The target is a cyclophilin TM1367-like domain-containing protein from Bacteroidota, and the sequence used may represent a single domain of it.

Target sequence: MMINIRFPRYRVEAELYDTPTGHALYDSLPITRNVIRWGDEIYFEVPVTSILEPGAKAEVQAGDLAYWPNMPAFCIFFGPTPVSRGAQPVAASPVNVVGRLKVLDLQQLKGIHEGENVTLERVS

The binder is an antibody Fv with heavy (HC) and light (LC) variable domains, each numbered sequentially rather than by an antibody scheme.

Starting design: VH: EVQLQESGPSLVKPSQTLSLTCSVTGVSVTSGEWNWIRKFPGNKFEYMGYISDSGYIDYNPSLKSRISFTRDTSKNQFYLKLNSVTTEDTATYYCAIGPDLIWGAGTTVTVSS VL: DVVMTQSPVSLPVSLGDQASISCRSSQSLLHPLLGLFLHWFLQKPGQSPKLLIYKGSNRASGVPDRFSGSGSGTDFTFKISRVEAEDLGVYFCFQDFTRPITFGGGTKLEIK

Co-folded model of the target and the binder:
């Protein structure tokens, strides 16, 4: 399932996986929020209630999209978080990996700051 | 017991490259996160960046064009190079290991003609 | 970058007094699960920096209980309940919520 992730000065396409949480996210689009930055992670609250799925994990990959049930949040990982020990992104607690960015542009993603607007939307 | 000691020149001329060594005992330089931090006159700290155990490097963007980190696993040393120094680079330079931030003693570098 | 604003710049005290130091951040340092990404350290003259408080309020190993920290997402306080001569030096806050790590300007604790 293809989506756009749109910021004021940057847009990237992403794929949502064919999972229960991925479908629930896709069916709830569009979503517009303000970003929270935590190291090289962007996250924000989503109106989706889901549970951790088989294969939920904290150690993820740069370019992964995830659902974090605690807020609940949609997460965009693009590098180390404050709890990472190296290059690998690490979530604060297990997440459902629900998709991936089509392009990982670190310069663009690192330039997105706390409080900036983000819209998740379906590719029509 | 983890111990860190910085070493290098105390005086460097403008436009030259500053090279510093962090000598590590009690832990491998390939274990943990290795940071360079500097303190300017007037108690102003600046985080310069780190190298991870896997060799991932993140530099402070303000320094990215002039700075490089390397390490030597056989000598258990972590290195800083800062190119094209000016008098504004006069500071005390510290290495530190994360996440608990154990600091070295620091080495003072003056950039002067 | 996250701007860390620390006050006062200089704090003269008498031995045995309470000391209070303020730090403010330009954005929230509160993670909804992991808590505050705000820390305090002391540098005594001629010595390396020493961590005192991590995650807003937790004392580092070997730090006396007269040292404490508190705060919310953007406003933080460091306190010494009874200042001793060995507490003199410059106190700093810093954040690692996002990179680069940024530091407050320091507060010099000195005897009147």
């Amino acid at each position: 399932m293809m989506i756009n992730i749109r910021f004021p000065r940057y847009r990237v396409e992403a794929e949502l996986y064919d999972t229960p949480t991925g479908h629930a996210l896709y069916d709830s689009l569009p979503i517009t929020r303000n970003v929270i930055r935590w190291g090289d992670e962007i996250y924000f609250e989503v109106p989706v209630t889901s549970i951790l799925e088989p294969g939920a994990k904290a150690e993820v990959q740069a370019g992964d999209l995830a659902y974090w049930p605690n807020m609940p949040a949609f997460c965009i990982f693009f590098g180390p978080t404050p709890v990472s020990r190296g290059a690998q992104p690490v979530a604060a607690s297990p997440v459902n990996v629900v998709g991936r960015l089509k392009v990982l542009d670190l310069q663009q993603l690192k330039g997105i700051h706390e409080g900036e607007n983000v819209t998740l939307e379906r590719v029509s | 017991e983890v111990q860190l000691q910085e070493s290098g020149p105390s005086l460097v001329k403008p436009s030259q490259t500053l090279s510093l060594t962090c000598s590590v005992t009690g832990v491998s330089v390939t274990s943990g996160e290795w940071n360079w931090i500097r303190k300017f006159p007037g108690n102003k700290f600046e985080y310069m960046g780190y190298i991870s155990d896997s060799g991932y490097i993140d530099y402070n963007p303000s320094l990215k064009s002039r700075i490089s980190f390397t390490r030597d696993t056989s000598k258990n040393q972590f290195y800083l190079k800062l190119n094209s120094v000016t008098t504004e680079d006069t500071a005390t330079y510290y290495c530190a290991i994360g996440p608990d931030l154990i600091w070295g003693a620091g080495t003072t570098v003056t950039v002067s003609s | 970058d996250v701007v860390m604003t620390q006050s006062p710049v200089s704090l003269p005290v008498s031995l045995g007094d309470q000391a209070s130091i303020s730090c403010r951040s330009s954005q929230s340092l509160l993670h909804p699960l992991l808590g505050l990404f705000l820390h305090w350290f002391l540098q005594k003259p001629g010595q390396s920096p020493k961590l005192l408080i991590y995650k807003g309020s937790n004392r580092a190993s070997g730090v006396p209980d007269r040292f404490s920290g508190s705060g919310s997402g953007t406003d933080f306080t460091f306190k010494i309940s009874r200042v001793e001569a060995e507490d003199l030096g410059v106190y700093f806050c810093f954040q690692d919520f996002t990179r680069p790590i940024t530091f407050g300007g320091g507060t010099k604790l000195e005897i009147k």

The site combines strand residues, including R37, W38, Y43 and W68, with the loop running from P80 to A87 and nearby residues such as G39, D40, A92, K110 and E114. In the starting design, LC CDR-L1 lies against the target's aromatic residues and A92, LC F97 contacts target R37, W38 and G39, and HC Y56 rests on target P80 and A87. All structures and binding outcomes described here are computational predictions, and none has been measured.

## Design 1: HC G32D and D58E

With HC G32D and D58E together, binding is expected to be stronger than that of the starting design. Neither original residue contacts the target consistently. HC D32, in CDR-H1, only grazes target R85, whereas HC E58, in CDR-H2, forms a salt bridge with target K110 while also approaching the like-charged D40.

The extra methylene of glutamate plausibly brings the carboxylate within reach of the lysine, although the two substitutions are not tested separately. Both are carried forward.

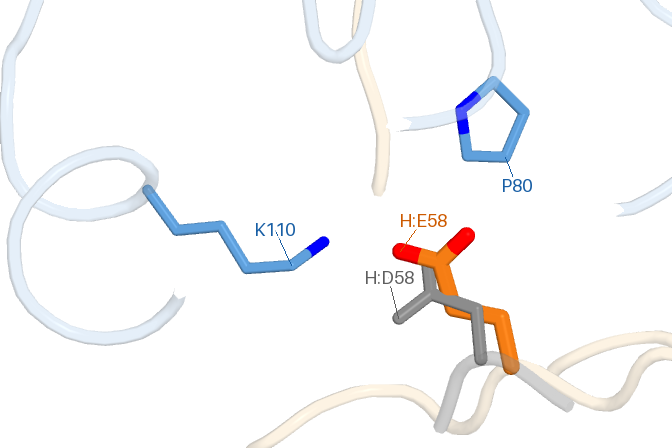
HC D58E is shown with target P80 and K110, with the old side chain in gray, the new one in orange and target residues in blue. Throughout, dashed lines are the polar contacts of just the one model drawn; only those that persist from model to model count as bonds in the text.

## Design 2: HC D53E

With HC D53E installed, the binder is predicted to be about equivalent to the best design so far. Aspartate and glutamate at this CDR-H2 position both form a salt bridge with target R85. The long, flexible arginine side chain can probably meet a carboxylate at either distance, so the added length brings no evident benefit. HC D53 is retained.

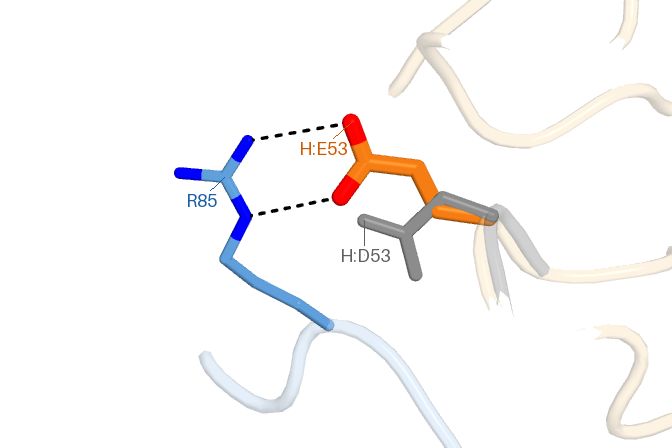
HC D53E is shown with target R85.

## Design 3: HC S31D

HC S31D is computed to be roughly neutral for binding. The CDR-H1 serine makes only marginal contact with target R85, and the same is true of aspartate. Although its charge complements arginine, no salt bridge appears, which suggests that this side chain is poorly placed to form one. The substitution is not kept.

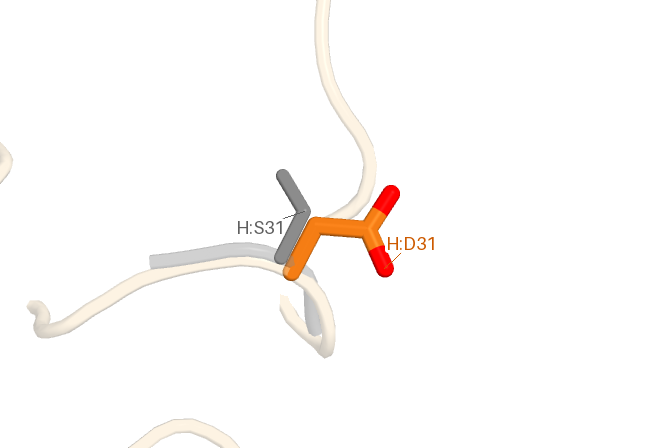
HC S31D is shown alone, as no target residue is close enough to be drawn.

## Design 4: HC S31N

The HC S31N variant, as modelled, binds much like the best design so far. Asparagine also just brushes target R85. Serine, aspartate and asparagine thus behave alike, consistent with a peripheral position that tolerates small polar residues, charged or not. HC S31 remains.

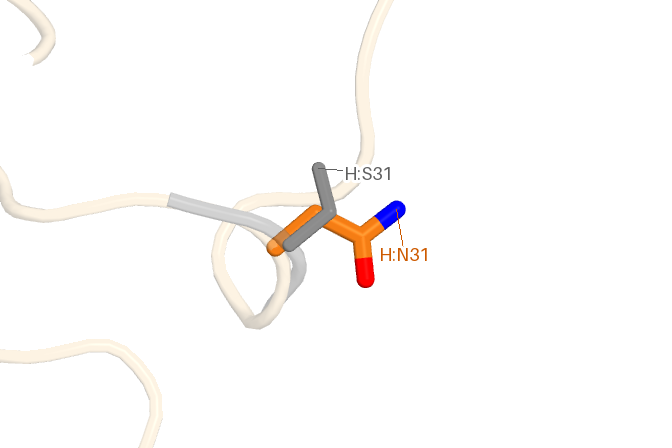
HC S31N is shown with no target residue near enough to be drawn.

## Design 5: HC S52I

HC S52I is predicted to bind more weakly than the best design so far. The CDR-H2 serine lightly touches target R85 and G86, while isoleucine packs against G86 and no longer touches R85.

Closer packing is not necessarily favorable. Glycine presents mostly backbone, and a branched hydrocarbon may crowd the loop without satisfying its polar groups. HC S52 is retained.

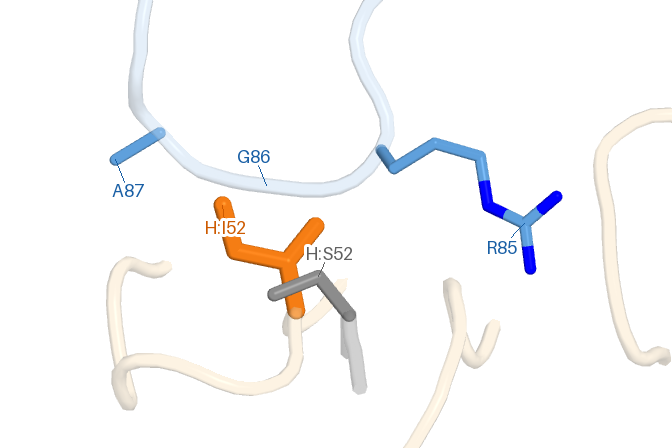
HC S52I is shown with target R85, G86 and A87.

## Design 6: HC S54F

If the binder takes on HC S54F, its engagement with the target is likely to be severely impaired. The serine sits at the edge of target G86 and A87, whereas phenylalanine lies against R85.

Aromatic rings can interact well with arginine, so the new contact does not itself explain the loss. One possibility is that the ring disturbs the fit of CDR-H2 around R85, the salt-bridge partner of HC D53. The substitution is discarded.

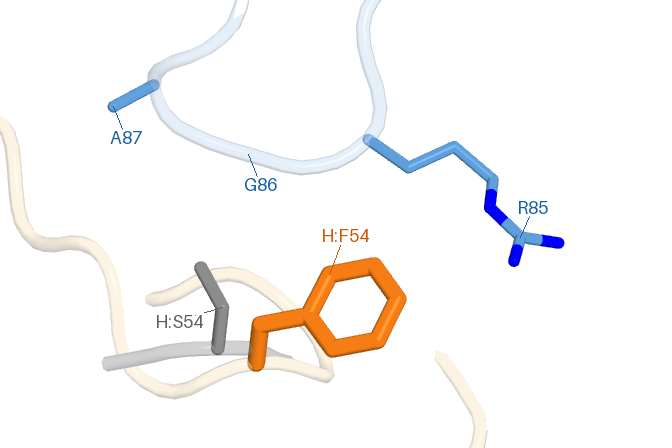
HC S54F is shown with target R85, G86 and A87.

## Design 7: HC P99K

For the HC P99K variant, binding is expected to be stronger than for the best design so far. The CDR-H3 proline has no persistent contact with the target. Lysine hydrogen-bonds to the backbone of target P82 and S84 and packs against V83.

Its long side chain suits this loop, since the terminal amine can donate to backbone carbonyls while the methylenes cover a nonpolar neighbor. These interactions probably account for the gain, although removing proline may also relax CDR-H3. HC P99K is carried forward.

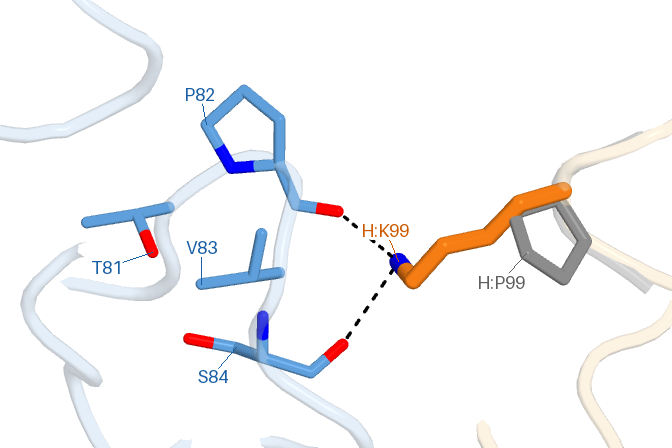
HC P99K is shown with target T81, P82, V83 and S84.

## Design 8: LC T98N

With LC T98N installed, the binder is predicted to be superior to the best design so far. The CDR-L3 threonine makes only glancing contact with target R37 and G39. Asparagine hydrogen-bonds to the backbone of both and packs against R37, while LC F97 gives up its own packing on that arginine.

An amide can both donate and accept hydrogen bonds, which suits the exposed backbone at the end of a strand and apparently outweighs the lost packing. LC T98N joins HC G32D, D58E and P99K in the best design so far.

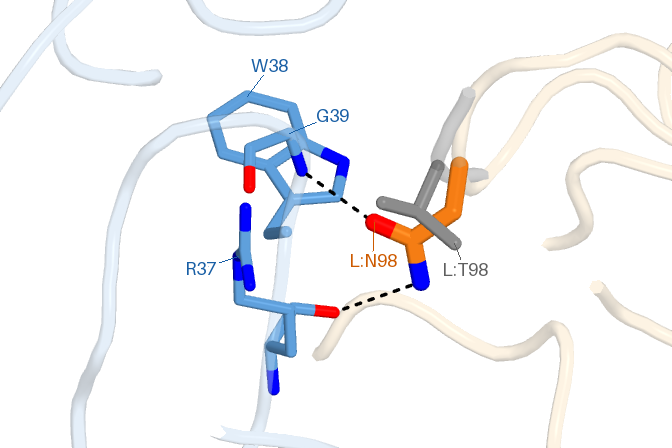
LC T98N is shown with target R37, W38 and G39.

## Design 9: HC D53S and LC L33V

HC D53S combined with LC L33V is computed to be strongly unfavorable for binding. Serine replaces the salt bridge to target R85 with a faint contact. In CDR-L1, valine stays against target W68 but packs on N70 in place of A92.

Losing the charge pair is a plausible cause, given that both acidic residues perform similarly at HC position 53. The shorter LC side chain may also fill its nonpolar niche less well, and the two effects cannot be separated. Neither substitution is kept.

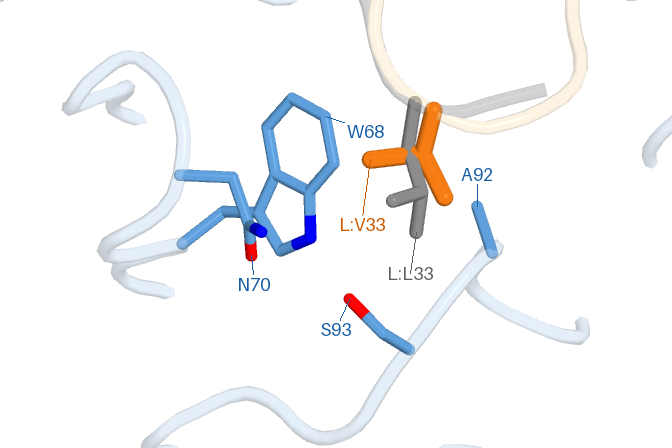
LC L33V is shown with target W68, N70, A92 and S93.

## Design 10: LC D96S and N98P

The variant carrying LC D96S and N98P is modelled as a far weaker binder than the best design so far. Beforehand, LC D96 only skims target P82, and LC N98 bonds to the backbone of R37 and G39. The variant cannot be placed reliably on the target, so its contacts are unknown.

Proline cannot donate hydrogen bonds and may distort CDR-L3, while the aspartate could have a role in shaping that loop. Both explanations are tentative, and both original residues are retained.

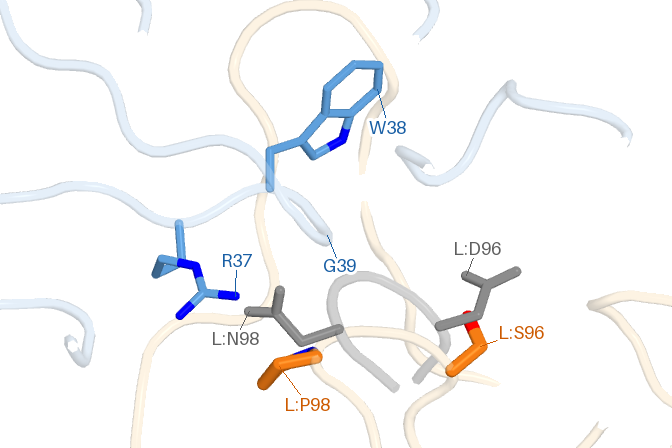
LC N98P and D96S are shown with target R37, W38 and G39.

## Design 11: LC F37K and F97Y

LC F37K with F97Y is predicted to bind much more weakly than the best design so far. Both phenylalanines pack against target W38, and lysine at LC position 37 has no lasting target contact. LC Y97 keeps the packing, hydrogen-bonds to W38 through its own backbone and also bonds to target Y43.

Elsewhere, HC S52 gains a hydrogen bond to the backbone of target R85, HC E58 is no longer close to D40, and LC N98 stops packing on R37. The apparent gains do not offset the damage, which may come from replacing an aromatic partner of W38 with a charge. Tyrosine is not tested alone, and neither substitution is adopted.

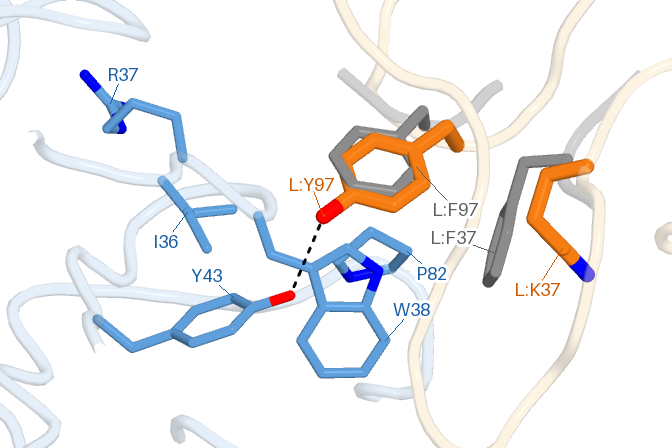
LC F97Y and F37K are shown with target I36, R37, W38, Y43 and P82.

## Design 12: LC H31E

If the binder takes on LC H31E, its engagement with the target is expected to fall sharply. The CDR-L1 histidine packs against both target W38 and W68. Glutamate keeps only the W38 contact, although LC L33 picks up packing on target S93.

A flat imidazole ring fits well among tryptophans, whereas a carboxylate is costly to desolvate and finds no charged partner here. This mismatch probably underlies the loss, and LC H31 is retained.

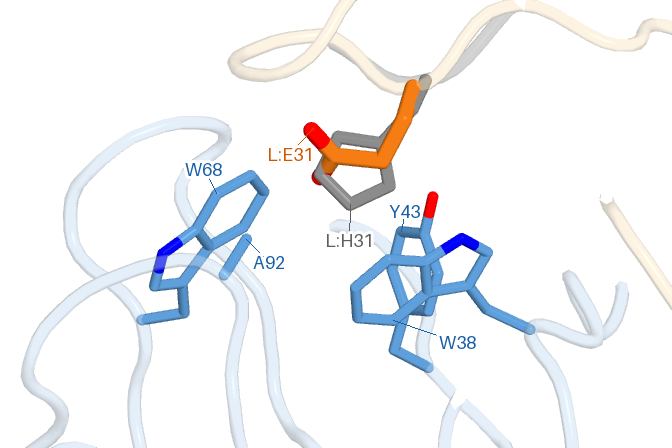
LC H31E is shown with target W38, Y43, W68 and A92.

## Design 13: HC Y56V

For the HC Y56V variant, binding is expected to be weaker than for the best design so far. The CDR-H2 tyrosine spans target P80, G86 and A87, but valine reaches only A87. A broad ring can cover both a proline and the flat backbone of a glycine, so size and shape appear to matter beyond simple hydrophobicity. The tyrosine stays.

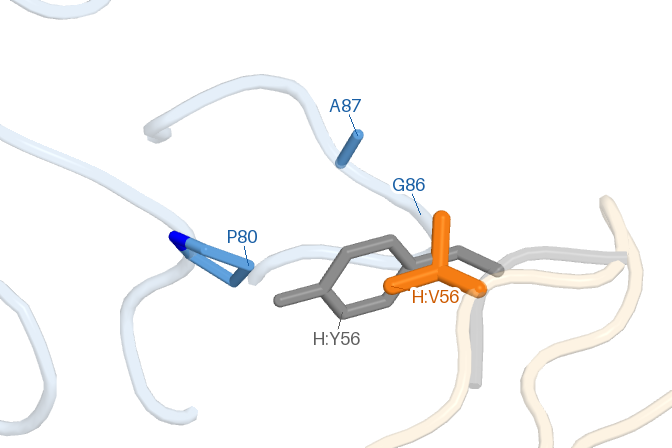
HC Y56V is shown with target P80, G86 and A87.

## Design 14: HC D53E and LC N98T

With HC D53E and LC N98T installed, the binder is predicted to be far inferior to the best design so far. HC E53 preserves the salt bridge with target R85. LC T98 loses the asparagine's hydrogen bonds and packing, leaving slight contact with target R37 and G39, while LC F97 returns to R37.

HC D53E alone is about neutral in an earlier background, and LC N98T reverses a favorable substitution, so the loss of asparagine is the likelier cause. Neither substitution is kept.

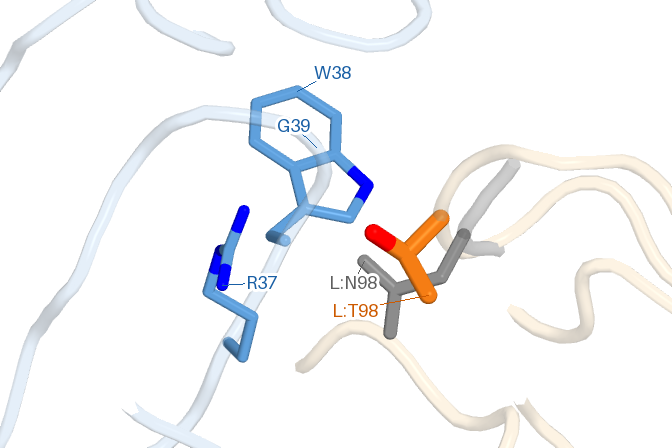
LC N98T is shown with target R37, W38 and G39.

## Design 15: LC L34H and F97L

LC L34H combined with F97L is computed to weaken binding greatly. Histidine retains the leucine's packing on target W38 and A92, adds V83 and hydrogen-bonds to the A92 backbone. LC L97 still packs on W38 and makes a main-chain hydrogen bond with target G39, but LC N98 loses its bond to the R37 backbone.

The contacts do not readily explain so large a loss. Burying a polar ring, removing an aromatic one and disturbing LC N98 could each contribute. Both substitutions are discarded.

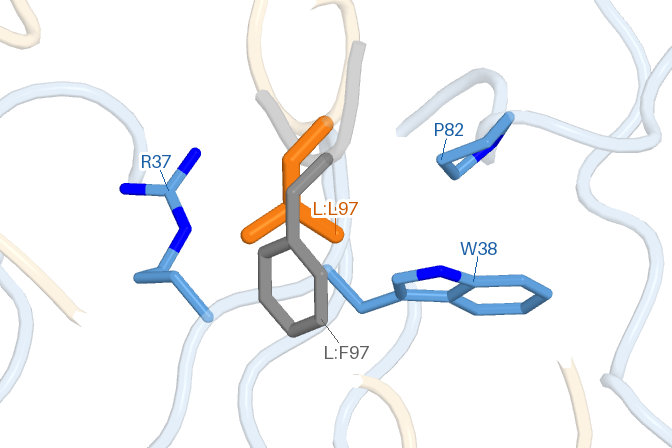
LC F97L is shown with target R37, W38 and P82.

## Final design

The best design overall is design 8, which carries HC G32D, D58E and P99K and LC T98N. Its interface is modelled with confidence, and its predicted binding is far stronger than that of the starting design.

Final design: VH: EVQLQESGPSLVKPSQTLSLTCSVTGVSVTSDEWNWIRKFPGNKFEYMGYISDSGYIEYNPSLKSRISFTRDTSKNQFYLKLNSVTTEDTATYYCAIGKDLIWGAGTTVTVSS VL: DVVMTQSPVSLPVSLGDQASISCRSSQSLLHPLLGLFLHWFLQKPGQSPKLLIYKGSNRASGVPDRFSGSGSGTDFTFKISRVEAEDLGVYFCFQDFNRPITFGGGTKLEIK

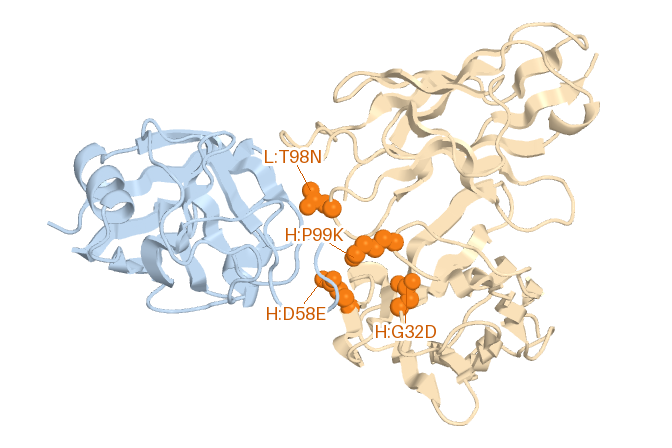
The whole final complex is shown with the target in pale blue, the binder in pale orange and the side chains that differ from the start as orange spheres.

## What the predictions favor

Around target W38, W68 and A92, the predictions favor ring-bearing and nonpolar side chains: LC H31, L33, L34, F37 and F97. Only H31 is tested individually, but every variant that alters this cluster is predicted to bind much more weakly, even when it gains hydrogen bonds. Across target P80, G86 and A87, the broad ring of HC Y56 is preferred to a small aliphatic residue.

The favored polar side chains are those that reach a specific partner. HC K99 engages the backbone of target P82 and S84, and LC N98 that of R37 and G39. Either acidic residue at HC position 53 pairs with target R85, and HC E58 pairs with K110, although its benefit is seen only together with HC G32D. HC position 31 accepts the small polar residues tried without gain.

The predictions argue against bulky hydrophobic residues at HC positions 52 and 54, charges beside the target's tryptophans, and changes to CDR-L3 that remove or disturb the backbone hydrogen bonding of LC N98.